Antibody variants against the toxin RelE

The target is the addiction module toxin RelE from Enterobacterales: MKLTWTEPAIADRLAIYEWLELKNPAAAAENDAKIADAAARLVHHPASGKTGRIAGTRERLISPSCLLVYEWAAQRVIVLAIVHTRRRWPPA

The starting Fv, with heavy (HC) and light (LC) chains each numbered sequentially: VH: EVQLVQSGAEVKKPGESLKISCKGSGYFFANNWIGWVRQMPGKGLEWMGIISPFYGDTRYSPSFQGQVTISADKSITTAYLQWSSLKASDTAMYYCARIEYVSHRIYWGQGTLVTVSS VL: DIVMTQTPLSSPVTLGQPASISCRSSQSLLDDFGDNVLSWLQQRPGQPPRLLIYDASRRFSGVPDRFSGSGAGTDFTLKISRVEAEDVGVYYCMQLLQNPYTFGGGTKVEIK

Predicted complex (target, then binder):
């Protein structure tokens, strides 16, 4: 089972880290570690996410503030996005 | 440097349809929205609406609801603003904006001038 | 909708002198994370808008330090410490707290 991060997903992760770091560097590091850990666990448990809002995707709640959006097919898990609940997804 | 490239200026007649575009570099990110802004000649900025290109959700300002269509094609990283029947009062500059809603940073397109006259 | 009110409408300024622009919102712009979600934009003649300040006081990358933002809740200020020729243009405040996003009416800064 192979884990791949799309370029948009990496950018999402960086944007969340940068925003949190301005407020609390320790919380930024902790949240980023939770994101990394959740993605890595999908290698062993690719069916653990619920059916995503977008057809063909799955979603896994990382924390009350972060949602991981991914695809799973054959021997690949592809992280498509990291959604932060600051602005709620989908938009209110 | 501009991160969004808009389609070129348009000269149209009342009643014609029009679809203008806003192409982003790279990919649309889930934490980004694309908004559209109107500026009538000599006037201020007016928010028209937004789209989340990743999910396809749209939200219009009340005065633009039903007047325009906002859409996106994430496979080519492009957002659109569309009129089914232009009016002379649609003559304006139209800007797209990419909003990183987590950070609140905003990146602006160069603008598309739309002129609607007989 | 959140109404944004800017004053003054026009700010003629002698080169090298300060300028100050006020923006008031019809309701608080403070979000659940402690950010005041207010941006300041600059539009030079014939150009698209440009982000100057976000979250009331954070200077965007590449913006000179003579620009500063302050305020909280419903009252916000943009200051230019020493106006330069390239600062001529129209300045807008914009709220990003809730849809629909809304702008102030604009303030024209010009050299007298």

All structures and binding effects described here are computed predictions rather than measurements.

The first design combines HC V102Q/H104W with LC D31Q. HC Val102 rests on RelE Trp19, HC His104 hydrogen-bonds to RelE Arg87, and LC Asp31 has no consistent partner. Predicted binding drops sharply from the start. The variant cannot be placed reliably on the target, so contacts cannot tell us which substitution is responsible.

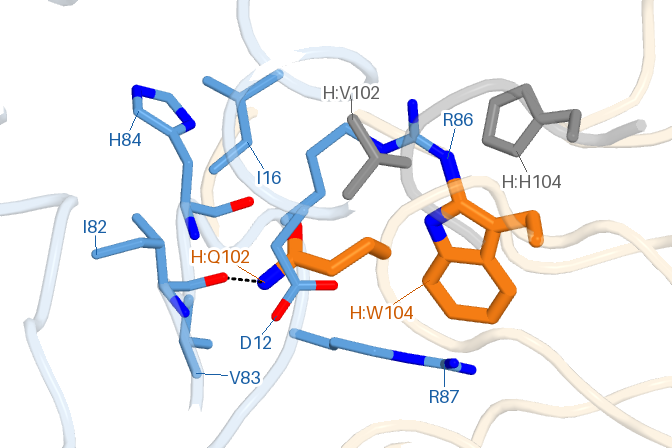
HC V102Q/H104W near RelE His84, Arg86 and Arg87, with old side chains gray, new ones orange and target residues blue. Dashes in these pictures mark polar contacts in a single prediction; only those that persist from model to model count as bonds in the text.

In LC V37L/R58F/L96R, only LC Arg58 starts out in steady contact, lying against RelE Leu22. The modelled interface becomes much weaker, and the start remains the current lead. LC Phe58 only grazes Leu22, and neither of the other new side chains engages the target. The lost packing may contribute, though indirect effects on the loops are also possible.

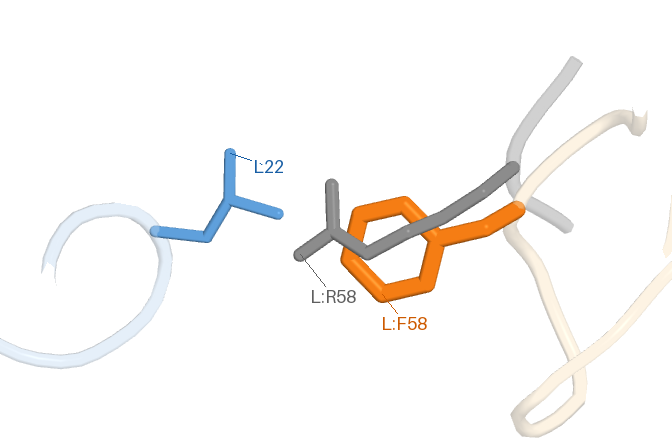
LC R58F beside RelE Leu22.

HC F54Y adds a hydroxyl to a ring that sits against RelE Ile54, Val69 and Ala81. This variant is expected to bind more weakly than the current lead. The tyrosine keeps Ile54 and hydrogen-bonds to RelE Glu59, but leaves Val69 and Ala81. The polar bond probably fails to repay the lost hydrophobic packing.

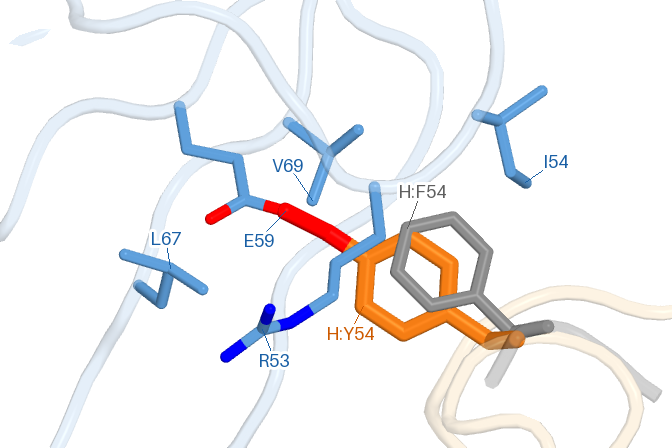
HC F54Y near RelE Ile54, Glu59 and Val69, with the old binder laid onto the new pose.

Next, HC F28R/H104W is paired with LC D35R. HC Phe28 brushes RelE Pro8, HC His104 bonds to RelE Arg87, and LC Asp35 hydrogen-bonds to RelE Trp19 while forming a salt bridge with Lys23. Computed binding falls steeply, and no dependable pose emerges. Reversing the charge beside Lys23 is a plausible cause, but HC H104W, shared with the first design, is also suspect.

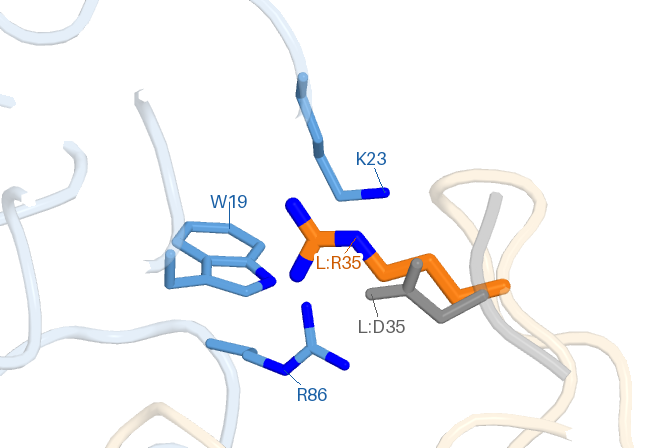
LC D35R near RelE Trp19, Lys23 and Arg86, with the variant laid onto the earlier pose.

HC F29T/W33F/Y55F alters three aromatics. HC Phe29 lies on RelE Pro8 and Ala11, HC Trp33 just reaches RelE Trp89, and HC Tyr55 covers RelE Arg53 and Ile54. The predicted interface becomes stronger, making this the current lead. HC Thr29 keeps Pro8 and hydrogen-bonds to RelE Asp12, HC Phe33 settles against Trp89, and HC Phe55 adds RelE Val83, although HC Arg105 loses its salt bridge to RelE Glu18. A hydroxyl by the helix's acid and less polar rings on hydrophobic surfaces seem a better match, but no substitution can be credited individually.

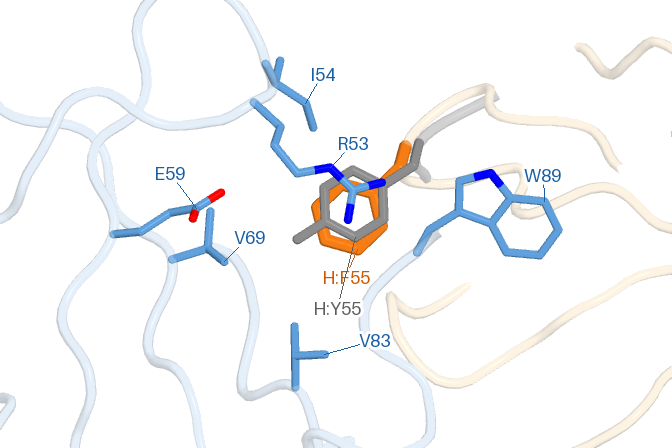
HC Y55F among RelE Arg53, Ile54 and Val83.

On that background, LC F33Y modifies a ring touching RelE Trp19, Ser65, His84 and Arg86. Binding is predicted to be on par with the current lead, which keeps its phenylalanine. Tyrosine retains all these contacts except Ser65, suggesting that the ring does the work and the hydroxyl adds little.

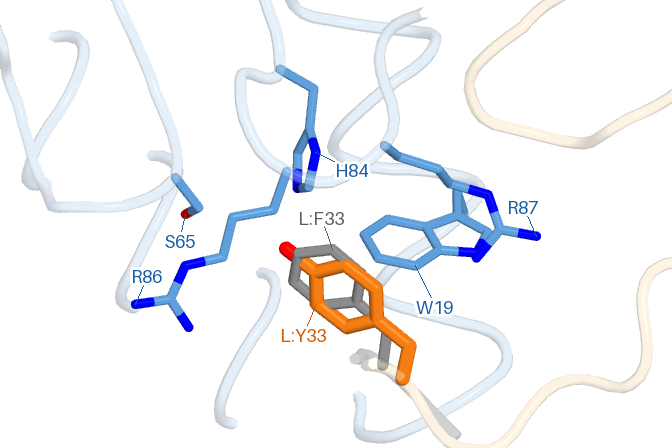
LC F33Y among RelE Trp19, Ser65, His84 and Arg86.

HC Y27W/A30Y/Y101E involves HC Tyr27, on RelE Glu7, Pro8 and Ala11; HC Ala30, skimming RelE Asp12, Ala81 and Val83; and HC Tyr101, against RelE Arg87. Modelled binding goes down. HC Tyr30 reaches the hydrophobic patch around RelE Ile54, and HC Glu101 bonds to the backbone of RelE Arg86. However, HC Trp27 leaves the helix, HC Thr29 loses its hydrogen bond, and HC Phe54 gives up RelE Leu80 and Ala81. Those losses apparently outweigh the gains.

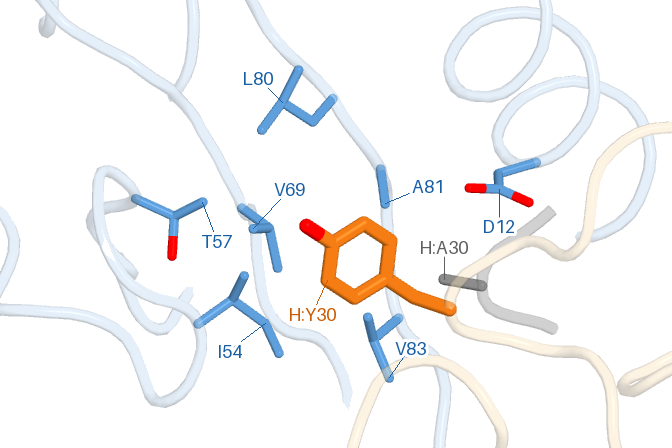
HC A30Y near RelE Ile54, Val69, Ala81 and Val83.

LC Y101P replaces a CDR-L3 tyrosine that makes no lasting contact with RelE. The computed interface becomes stronger, and the proline joins the current lead. It does not engage the target either, so contacts do not explain the gain. Proline might restrain the loop in a useful shape, but that is conjecture.

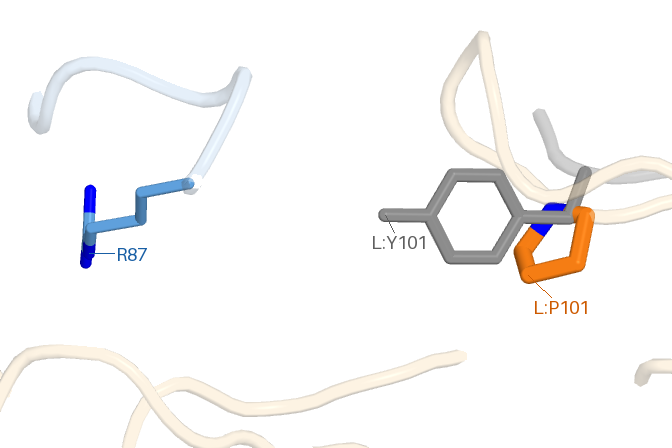
LC Y101P shown with RelE Arg87.

HC D57W enlarges a CDR-H2 aspartate that now lies against RelE Trp89 and Pro91. The variant is expected to bind far more weakly than the current lead. The indole touches RelE Trp89 and Pro90, a modest change for so large an effect. Its bulk may suit this loop poorly, or the charge may matter, since the aspartate pairs with RelE Arg53 in the starting model.

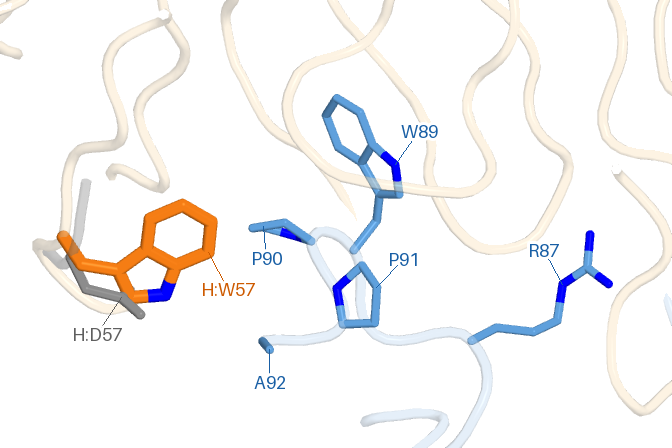
HC D57W beside RelE Trp89, Pro90 and Pro91.

In HC F33L/R59I/S103D, the outgoing HC Phe33 contacts RelE Arg87 and Trp89, HC Arg59 also leans on Trp89, and HC Ser103 grazes RelE Arg86. Predicted binding declines. HC Leu33 holds only Trp89, while HC Ile59 adds RelE Pro91 and HC Asp103 meets RelE Trp19. Removing a ring from beside an arginine may be costly, as may pressing a carboxylate against tryptophan.

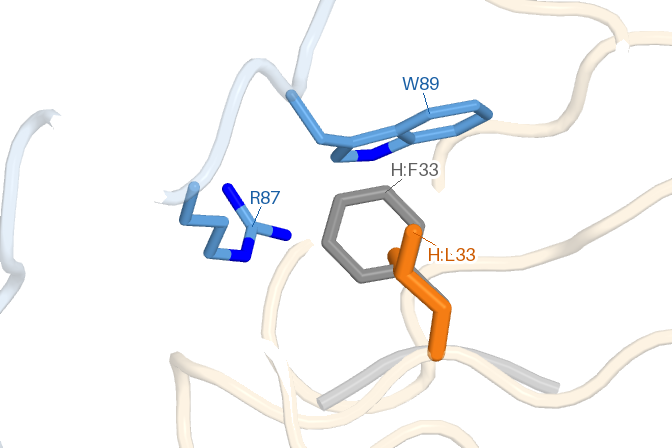
HC F33L beside RelE Arg87 and Trp89.

HC F28L/N31L comes with LC D55L. HC Phe28 lightly touches RelE Pro8, HC Asn31 hydrogen-bonds to RelE Asp12 and the backbone of Ile82 and His84, and LC Asp55 forms a salt bridge with RelE Arg86. The modelled interface becomes much weaker, and the pose shifts. HC Leu31 lies against RelE Asp12 and Ile16, while the other leucines find no steady partner. The likely trouble is that leucine can neither bond to the strand's backbone nor balance the arginine's charge.

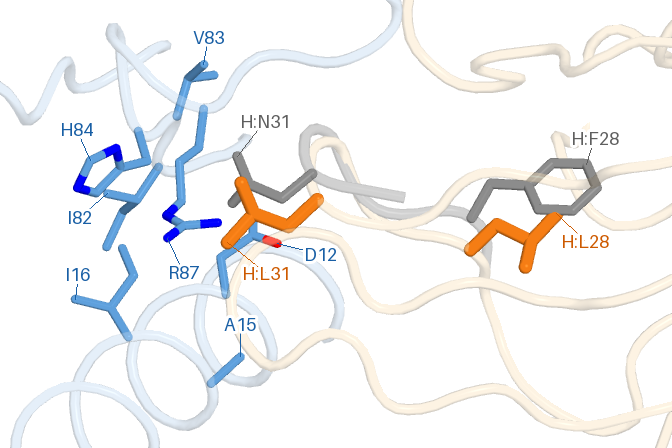
HC F28L/N31L near RelE Asp12, Ile16, Ile82 and His84.

HC A30E lengthens a CDR-H1 residue whose backbone now hydrogen-bonds to RelE Arg87. Binding is predicted to be far weaker than for the current lead. Without a trustworthy pose the reason is uncertain, but glutamate would bring bulk and negative charge close to RelE Asp12 and a hydrophobic strand. A need for a small residue would also fit the earlier design with tyrosine here.

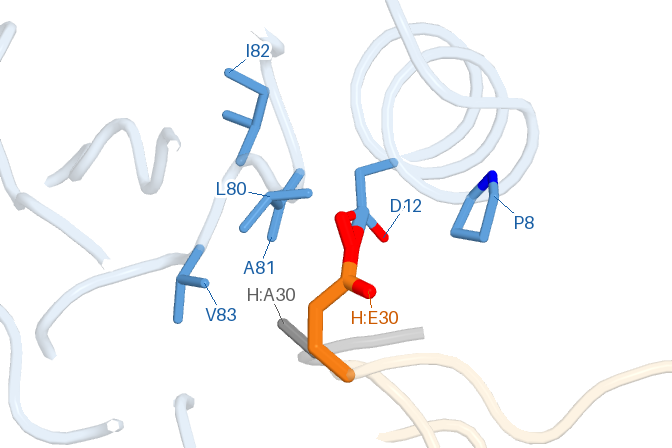
HC A30E near RelE Asp12, Ala81 and Val83.

Another design joins HC T29N/H104K to LC L97Y. HC Thr29 touches RelE Pro8 and bonds to Asp12, HC His104 now bonds to RelE Arg86, and the LC Leu97 backbone bonds to RelE Arg88. Computed binding goes down. HC Asn29 merely skims the helix, LC Tyr97 disengages, and HC Lys104 sits against RelE Arg87. Lost hydrogen bonds and repulsion between positive charges could both contribute.

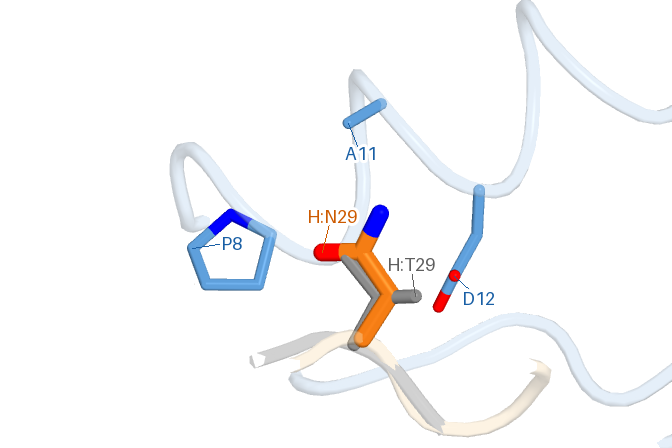
HC T29N beside RelE Pro8, Ala11 and Asp12.

HC Y101G removes the CDR-H3 ring resting on RelE Arg87. The predicted interface becomes stronger, and this design is now the current lead. Glycine makes a backbone-to-backbone hydrogen bond with Arg87, while HC Ser52 gains contact with RelE Trp89 and Pro90, and HC Asp57 with Pro90. Removing the side chain probably lets the target's C-terminal loop settle closer to the antibody.

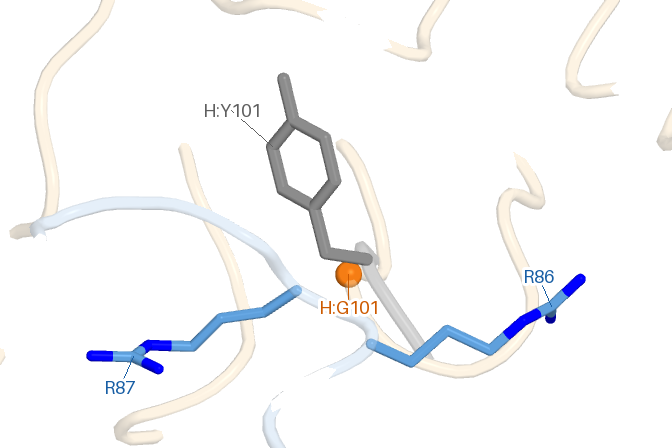
HC Y101G beside RelE Arg86 and Arg87.

HC F55Y/G101I is combined with LC D35Y. HC Phe55 covers RelE Arg53, Ile54 and Val83, HC Gly101 bonds to the RelE Arg87 backbone, and LC Asp35 pairs with RelE Lys23 and Arg86. The variant is expected to bind much more weakly than the current lead. In a shifted pose, HC Tyr55 loses Val83, HC Ile101 contacts RelE Arg86 and Trp89 instead, and HC Ser52 leaves that loop. LC Tyr35 trades its salt bridges for packing and a bond to the RelE Trp19 backbone. Renewed bulk in CDR-H3 and lost charge pairing are both plausible causes.

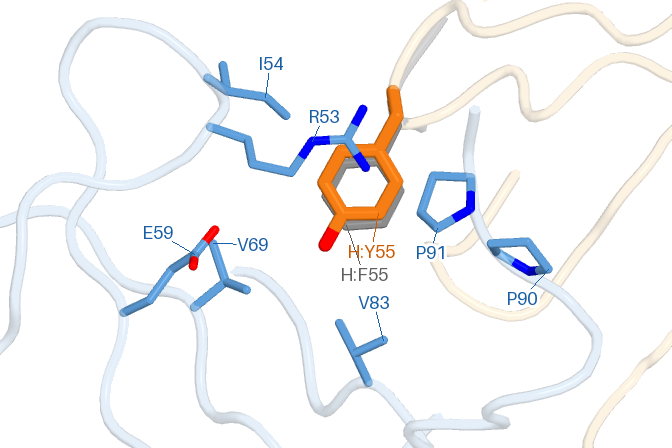
HC F55Y among RelE Arg53, Ile54 and Val83.

HC R59Q shortens and neutralizes a side chain lying on RelE Trp89. Modelled binding stays about the same, and the current lead keeps arginine. Glutamine only brushes RelE Pro90, so the arginine's contact appears dispensable.

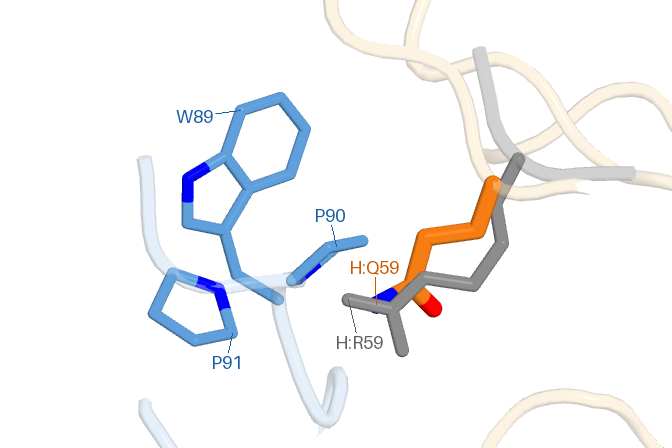
HC R59Q near RelE Trp89, Pro90 and Pro91.

The best design overall carries HC F29T/W33F/Y55F/Y101G and LC Y101P. Its interface is modelled with confidence, and its predicted binding is far stronger than that of the start.

Its sequence is: VH: EVQLVQSGAEVKKPGESLKISCKGSGYFTANNFIGWVRQMPGKGLEWMGIISPFFGDTRYSPSFQGQVTISADKSITTAYLQWSSLKASDTAMYYCARIEGVSHRIYWGQGTLVTVSS VL: DIVMTQTPLSSPVTLGQPASISCRSSQSLLDDFGDNVLSWLQQRPGQPPRLLIYDASRRFSGVPDRFSGSGAGTDFTLKISRVEAEDVGVYYCMQLLQNPPTFGGGTKVEIK

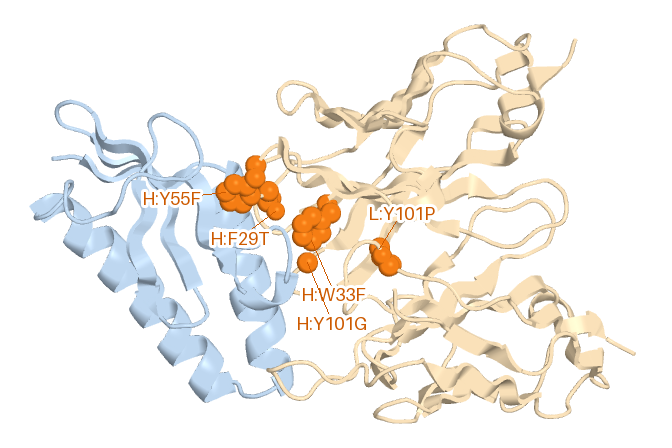
The final complex, with RelE pale blue, the antibody pale orange and side chains that differ from the start as orange spheres.

Along RelE's first helix and the neighboring strand, the predictions favor tyrosine at HC 27, a small residue at HC 30, and compact hydrogen-bonding side chains, HC Thr29 and Asn31, facing RelE Asp12. The hydrophobic patch around RelE Ile54, Ala81 and Val83 suits phenylalanines at HC 54 and 55, with the cleaner evidence at 54. The target's C-terminal loop is best accommodated by phenylalanine at HC 33 and glycine at HC 101. Around RelE Arg86, the models favor HC His104, an aromatic ring at LC 33, and aspartates at LC 31, 35 and 55, with LC Asp35 also reaching RelE Lys23, although the histidine and these acids are changed only in combinations. Proline at LC 101 appears to help indirectly.

The predictions argue against a hydroxyl at HC 54, glutamate at HC 30 and tryptophan at HC 57. They also disfavor bulk at HC 101 and, less directly, tryptophan or lysine at HC 104 and the removal of acids facing RelE's basic residues.